The target is the probable Fe(2+)-trafficking protein from Pseudoalteromonas translucida.

Target sequence: MARTVFCQKLQKEAEGLGFQLYPGEIGEKIFNNISKEAWAQWQHKQTMLINEKHLNMMDPEHRSFLEQQMVGFLFENKEVEIEGYKPPEK

Starting minibinder sequence: GFSKREAIRLAERAQRILFRIARRVRRIERSGEESSEARRRIERLMEILEILTALIIMLIAFLENQ

Predicted complex (target, then binder):
């Protein structure tokens, strides 16, 4: 049985994540407000950021950067900018 | 129990794997292959990347709450 959330990124009801992936308050916010589809969009952006900028999650500055990009993308209607990378058209 | 040192080593290992997966996804995308097989391969890799990223975040939260 799949759960449904009102996805803040997509602005519609959609299938939510199956469980809370990230700990803490931000993890709860994602679980309650972000759909599986929007989360997949962020995963693609995160993958590109990690690869193109050589981000090391053990580095607190890199973690802070990734978190800022995640919040902006999922909740603040910002685009993730990767130098030389063009997002796919709709 | 699970020690700080063990958490650090696990996170570092997960980070090394994470980078290899991100490189593989990017390599497939740069190849220009648009088959359904390539898309499924990318999806599986990104699922693993998602799990590893969550693991690293949880391990870091553990370390910071000690």
């Amino acid at each position: 049985m799949a759960r449904t959330v009102f996805c803040q990124k997509l602005q519609k009801e959609a299938e939510g994540l199956g469980f809370q992936l990230y700990p803490g308050e931000i993890g709860e916010k994602i679980f309650n407000n972000i759909s599986k589809e929007a989360w997949a969009q962020w995963q693609h952006k995160q993958t590109m950021l990690i690869n193109e900028k050589h981000l090391n999650m053990m580095d607190p500055e890199h973690r802070s950067f990734l978190e800022q990009q995640m919040v902006g993308f999922l909740f603040e209607n910002k685009e993730v900018e990767i130098e030389g990378y063009k997002p796919p058209e709709k | 129990g699970f020690s700080k040192r063990e958490a650090i080593r696990l996170a570092e290992r997960a980070q090394r794997i994470l980078f290899r997966i991100a490189r593989r996804v990017r390599r497939i995308e740069r190849s220009g292959e648009e088959s359904s097989e390539a898309r499924r391969r990318i999806e599986r890799l990104m699922e693993i990347l998602e799990i590893l990223t969550a693991l690293i975040i949880m391990l870091i939260a553990f370390l910071e709450n000690q």

All structures and binding effects here are computed rather than measured, and they may be mistaken.

The first mutant combines R23Y, R30H, E50Y and M58V. Against the target, this form is predicted to perform far worse than its parent, the starting design. In the parent, binder Arg30 forms a salt bridge with target Glu52, and binder Glu50 lies against target Leu21 and Gln43 while hydrogen-bonding to Trp39. Binder Met58 rests on target Pro23, and binder Arg23 grazes target Asn51. The mutant cannot be placed reliably on the target, so we cannot trace the damage to any one contact. We keep the parent, replacing it only when a mutant improves on it.

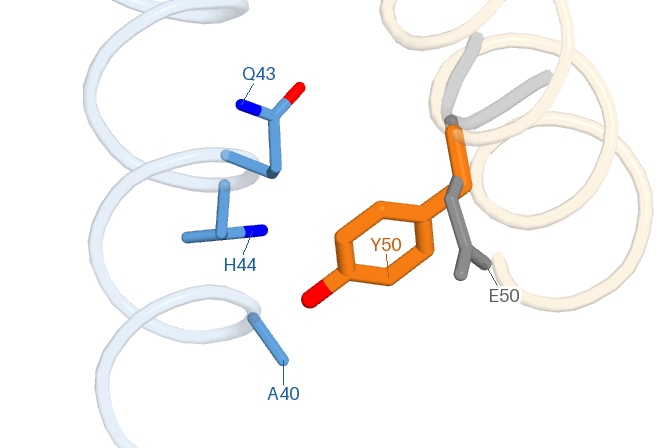
E50Y near target Ala40, Gln43 and His44, with the parent overlaid on the mutant's pose, the old side chain gray, the new one orange and target residues blue. These views use one predicted model apiece and draw its polar contacts as dashes; the text follows the consensus of the predictions, so the two can differ.

Next is the binder carrying I56M, which matches the parent in predicted binding. Ile56, on the binder's second helix, contacts target Met57, and the longer methionine reaches target Met58 as well. One hydrophobic side chain seems to stand in for another, with no net benefit from the extra reach.

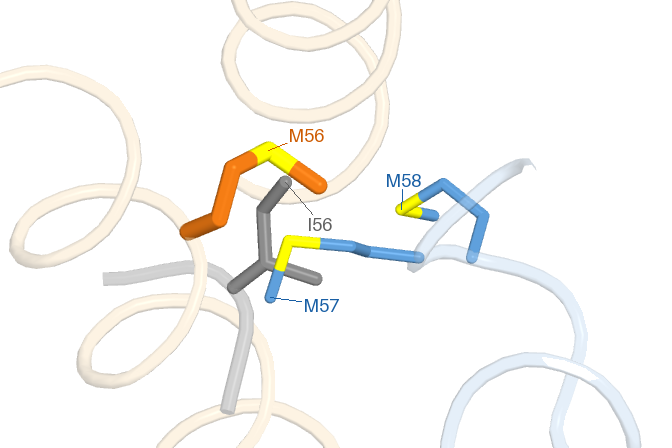
I56M beside target Met57 and Met58.

For the R23H variant, the predicted strength of binding persists. Arginine and histidine at this first-helix position both merely brush target Asn51, which suggests that the long, charged side chain contributes little.

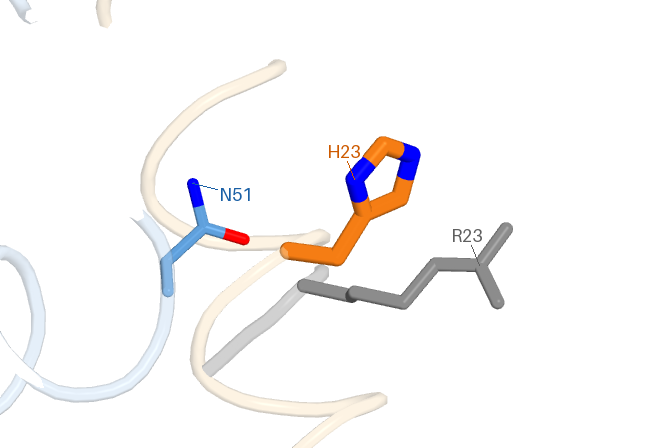
R23H beside target Asn51.

Per the model, M58V does not appreciably alter affinity for the target. On the second helix, binder Met58 leans on target Pro23, whereas the shorter valine only skims Pro23 and Leu21. That packing appears dispensable, and M58V alone does not account for the first mutant's decline.

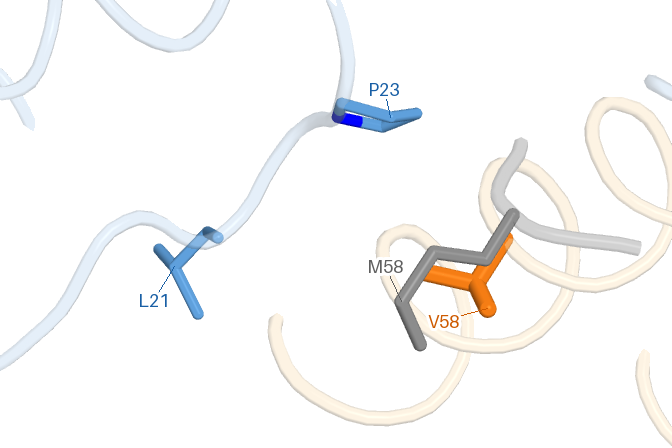
M58V with target Leu21 and Pro23.

Bottom line on A54M: much poorer predicted binding. Ala54, in the binder's second helix, sits against target Leu21 and Tyr22. Methionine instead meets target Trp39 and Gln43, and the binder shifts on the target. The likely explanation is that a methyl group fits this close approach, while a long side chain forces the surfaces to rearrange.

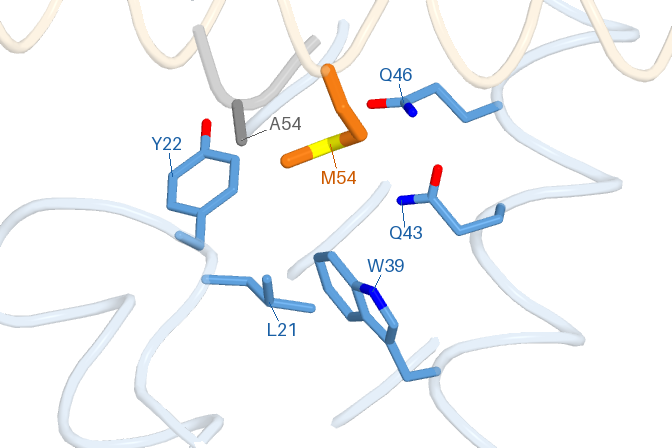
A54M among target Leu21, Tyr22, Trp39, Gln43 and Gln46.

Against the target, the E34G form is expected to perform on a par with the parent. Position 34 lies in a binder loop, where neither glutamate nor glycine keeps a lasting contact with the target. The starting design remains the parent.

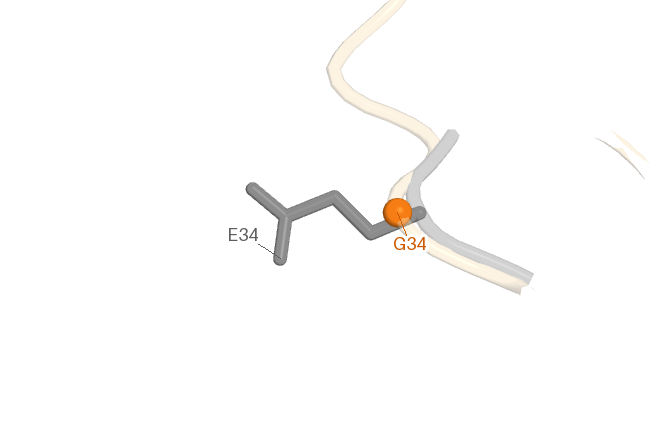
E34G, with no target residue near enough to draw.

Now take the binder carrying T53V, which outperforms the parent in modelled binding. Thr53, on the second helix, only grazes target Tyr22, Gln46 and Met57. Valine settles against Gln46, and nearby binder Leu49 gains contact with target Ile50. Threonine and valine have almost the same shape, but valine has a methyl in place of the hydroxyl. Burying a hydroxyl without a hydrogen-bond partner is costly, so removing it plausibly explains the gain. T53V is carried forward.

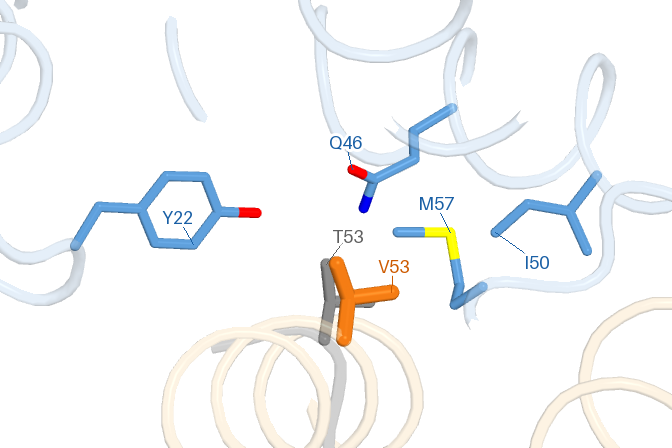
T53V among target Tyr22, Gln46, Ile50 and Met57.

For the I60M variant, the computed strength of binding grows. Both residues, late in the second helix, lie against target Met58 and Arg63, so the contacts alone do not explain the improvement. Unbranched, flexible methionine may simply adapt better to the same surface. I60M joins T53V in the parent.

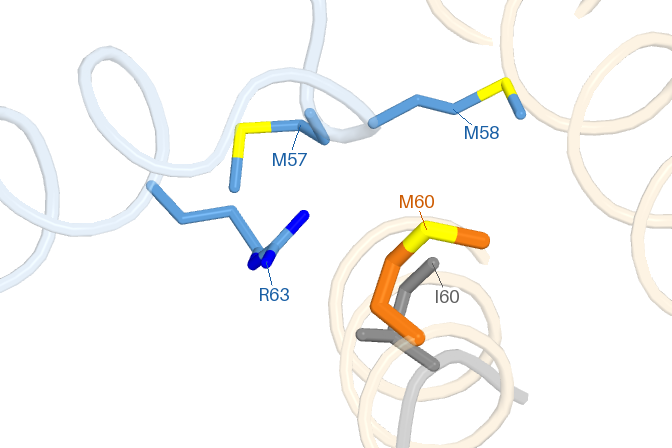
I60M with target Met57, Met58 and Arg63.

Per the model, combining I8F, A22L, E37R and M46I lowers affinity for the target. On the binder's first helix, Phe8 presses on target Met58, which isoleucine hardly reached, and Leu22 extends from target Asn51 to Ile50. On the second, Ile46 adds target Gln43 and Thr47 to the existing His44 contact, while position 37 stays off the interface. However, binder Leu18 and Phe19 both lose target Ile50, and binder Gln15 loses its hydrogen bond to target Leu55. New bulk may be displacing useful contacts, though this mutant cannot tell us which mutation is responsible.

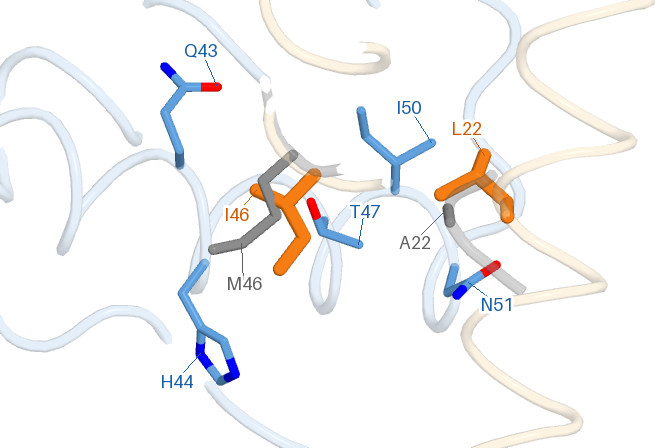
A22L and M46I with target Gln43, His44, Thr47, Ile50 and Asn51.

Against the target, the form with E29W, E50M, V53L and I56M is predicted to perform about as well as the parent. Binder Trp29, on the first helix, trades glutamate's hydrogen bonds to target His44 and Tyr85 for packing against His44, Thr47 and Met48. Binder Met50 gives up the hydrogen bond to target Trp39 but adds contact with Tyr22. Binder Leu53 reaches target Met57 as well as Gln46, and position 56 keeps its partners. Added packing may roughly offset the lost polar bonds, and the set is not adopted.

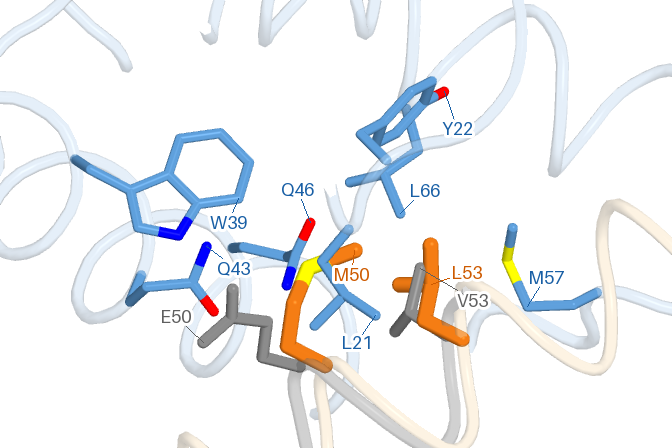
E50M and V53L among target Leu21, Tyr22, Trp39, Gln43, Gln46 and Met57.

Consider the binder carrying I57V, which is expected to match the parent in binding the target. Valine is one carbon smaller, yet from this second-helix position it still covers target Tyr22 and Pro23. The smaller hydrophobic group seems sufficient for those two rings. The parent is unchanged.

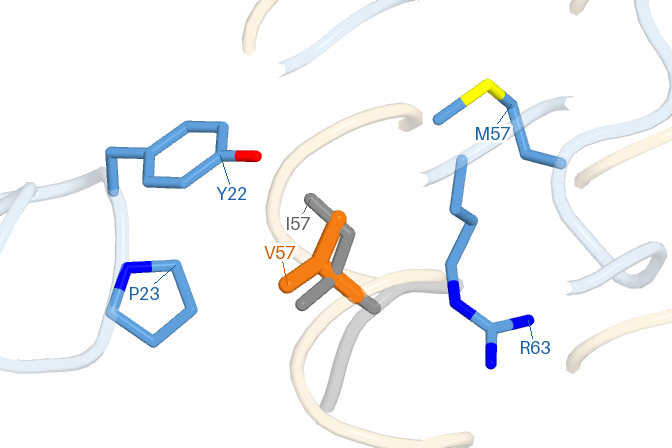
I57V with target Tyr22, Pro23, Met57 and Arg63.

For the I8F variant, the predicted strength of binding probably shrinks. The aromatic ring again turns a glancing contact with target Met58 into firmer packing. Farther along the first helix, contacts with target Asn51 rearrange, and binder Arg26 loses its salt bridge to target Glu52. Similar changes appear in neutral mutants, however, so the cause is unclear. We retain Ile8.

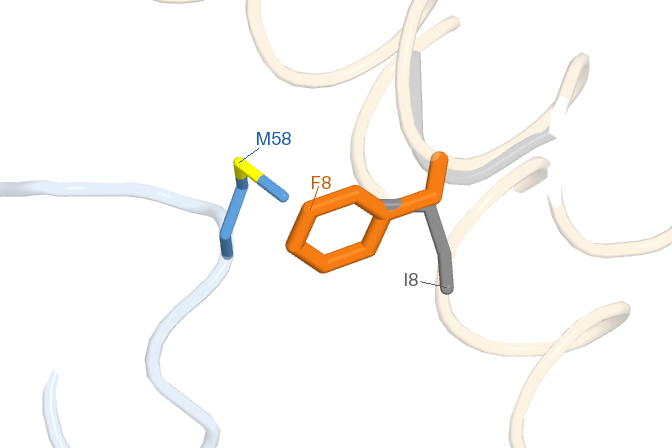
I8F beside target Met58.

Per the model, I56L leaves affinity about where it was. In the current parent, Ile56 touches target Met57 and Met58, whereas leucine keeps only Met57. Together with I56M, this suggests that several hydrophobic shapes serve equally well here. Ile56 stays.

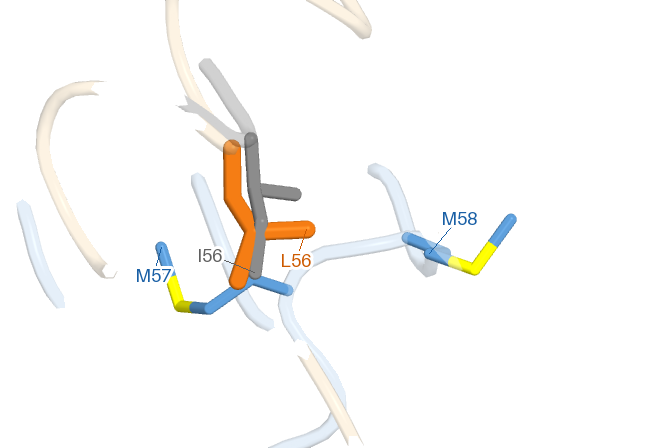
I56L beside target Met57 and Met58.

Bottom line on R5A, A11G, E50G and I57V together: slightly improved predicted binding. Every side chain gets smaller. On the binder's first helix, position 5 has no stable target contact either way, and Gly11 largely gives up alanine's contact with target Met58. Binder Val57 keeps target Tyr22 and Pro23.

At binder position 50, glutamate's packing against target Leu21, Trp39 and Gln43 disappears, along with its hydrogen bond to Trp39. Glycine instead bonds to Gln43 through its backbone, while binder Met46 gains target Thr47 and binder Ile51 gains target Leu21. The second helix may be nestling closer, but no single mutation can take the credit. All four enter the parent.

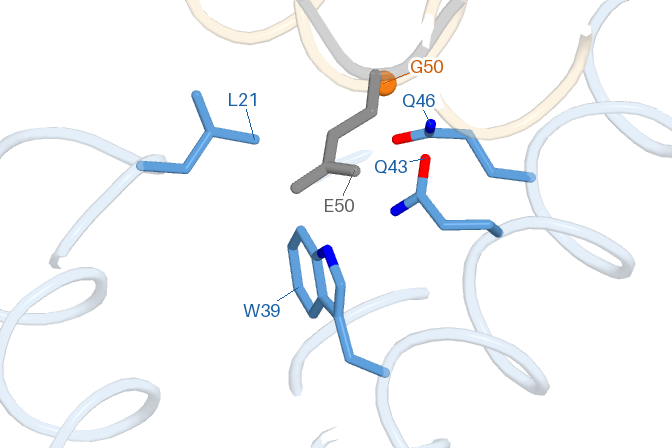
E50G with target Leu21, Trp39, Gln43 and Gln46.

Against the target, the G50Y form is computed to perform worse than this new parent. Tyrosine lies against target Leu21 and Gln43 but forfeits the backbone hydrogen bond. Binder Met46, Leu49 and Val53 also lose their respective contacts with target Thr47, Ile50 and Gln46. The rigid ring plausibly props the helix away, and it may have contributed to the first mutant's trouble too.

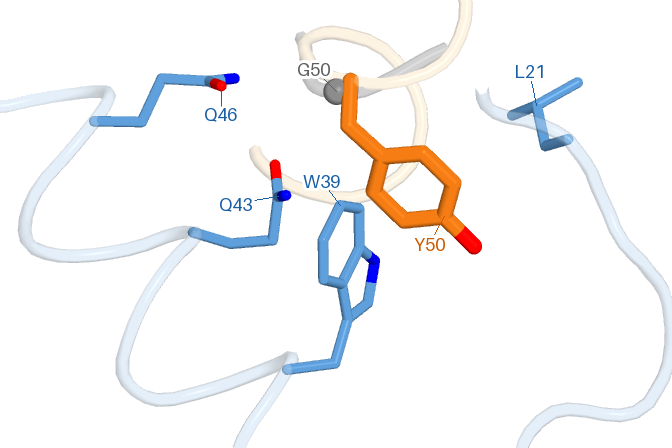
G50Y with target Leu21, Trp39, Gln43 and Gln46.

Here is the binder carrying Q15E, which equals the parent in predicted binding. Gln15, on the first helix, hydrogen-bonds to the backbone of target Leu55 and Met57. Glutamate keeps only the Met57 bond, consistent with a carboxylate that accepts hydrogen bonds but cannot donate them. It spreads its packing from target Asn56 to Met57 and Met58, while binder Phe19 loses much of its own. These changes may cancel, and we keep Gln15.

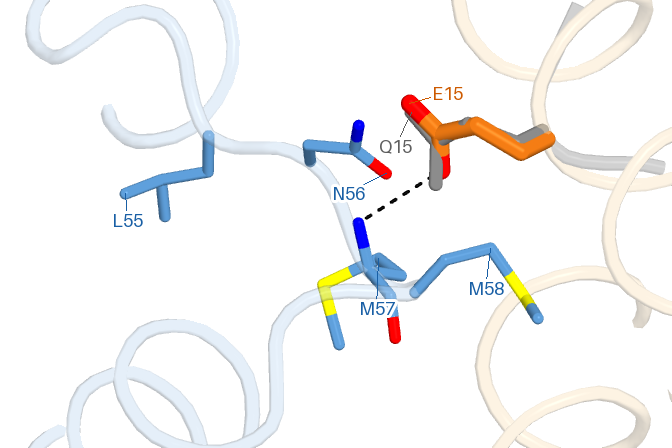
Q15E alongside target Leu55, Asn56, Met57 and Met58.

For the variant with G11F, F19L, G50A and E64S, the modelled strength of binding falls. Binder Phe11 gains target Met57, Met58 and Arg63. But where binder Phe19 spans target Ile50, His54, Leu55 and Asn56, leucine makes only faint contact. Binder Ala50 touches target Gln43 without the backbone hydrogen bond, and Ser64, near the binder's end, loses the salt bridge to target Arg63. Any of these changes could contribute, and none is kept.

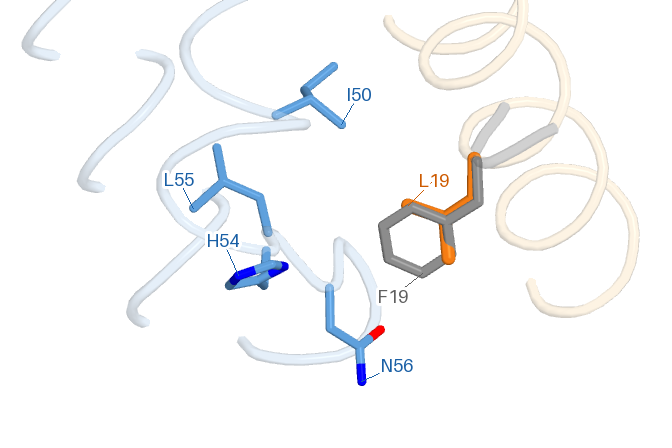
F19L with target Ile50, His54, Leu55 and Asn56.

Per the model, V57L has little effect on affinity. Leucine retains target Tyr22 and Pro23 and also reaches Arg63, while some packing elsewhere lapses, including that of binder Val53 on target Gln46. Position 57 appears to accept valine, isoleucine or leucine, and the parent stands.

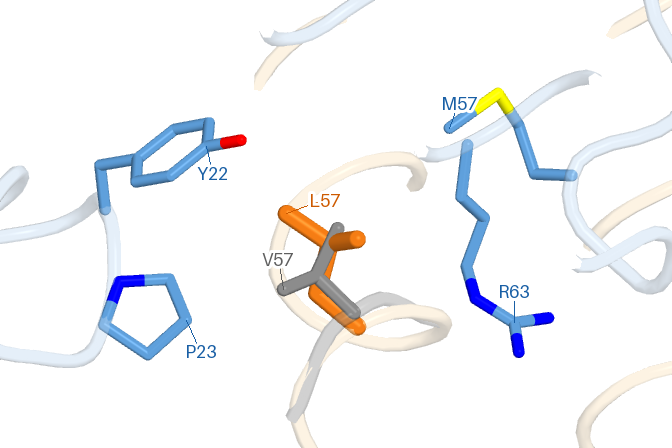
V57L with target Tyr22, Pro23, Met57 and Arg63.

The best design overall carries R5A, A11G, E50G, T53V, I57V and I60M. It is predicted to bind far better than the starting design, with a confidently modelled interface.

Final sequence: GFSKAEAIRLGERAQRILFRIARRVRRIERSGEESSEARRRIERLMEILGILVALIVMLMAFLENQ

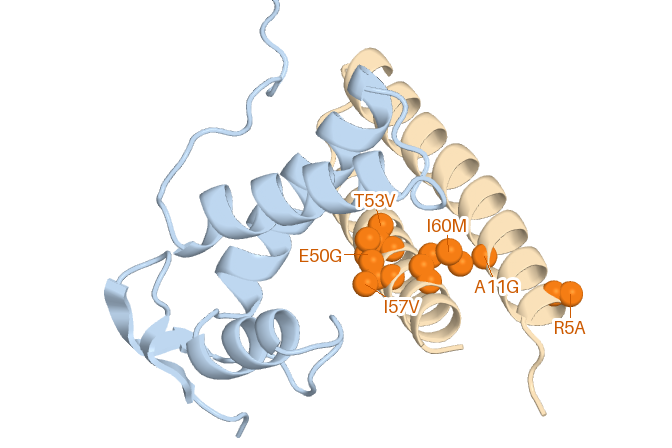
The final complex, with the target pale blue, the binder pale orange and side chains that differ from the start as orange spheres.

What, then, does this target want? Along the binder's second helix, the predictions favor closely fitted hydrophobic side chains. The clearest evidence supports valine at 53, against target Gln46, and methionine at 60, against target Met58 and Arg63. Binder positions 56 and 57 accept several medium-sized hydrophobic residues, while binder Met46 and Leu49 cover the target helix from Gln43 to Ile50. Small residues suit binder positions 50 and 54, here glycine and alanine, although 50 also appears to accommodate flexible glutamate or methionine.

On the first helix, the favored design places Leu18 and Phe19 against target Ile50, and Val25 against target Thr47. Polar contacts complete the interface: binder Gln15 with the backbone of target Leu55 and Met57, binder Glu29 with target His44, and, from the second helix, Glu64 with target Arg63. None of these is individually shown to be essential.

The predictions argue against methionine at binder position 54, tyrosine at 50 and probably phenylalanine at 8. Each makes new contacts of its own, so judge a larger side chain by what happens across the whole interface.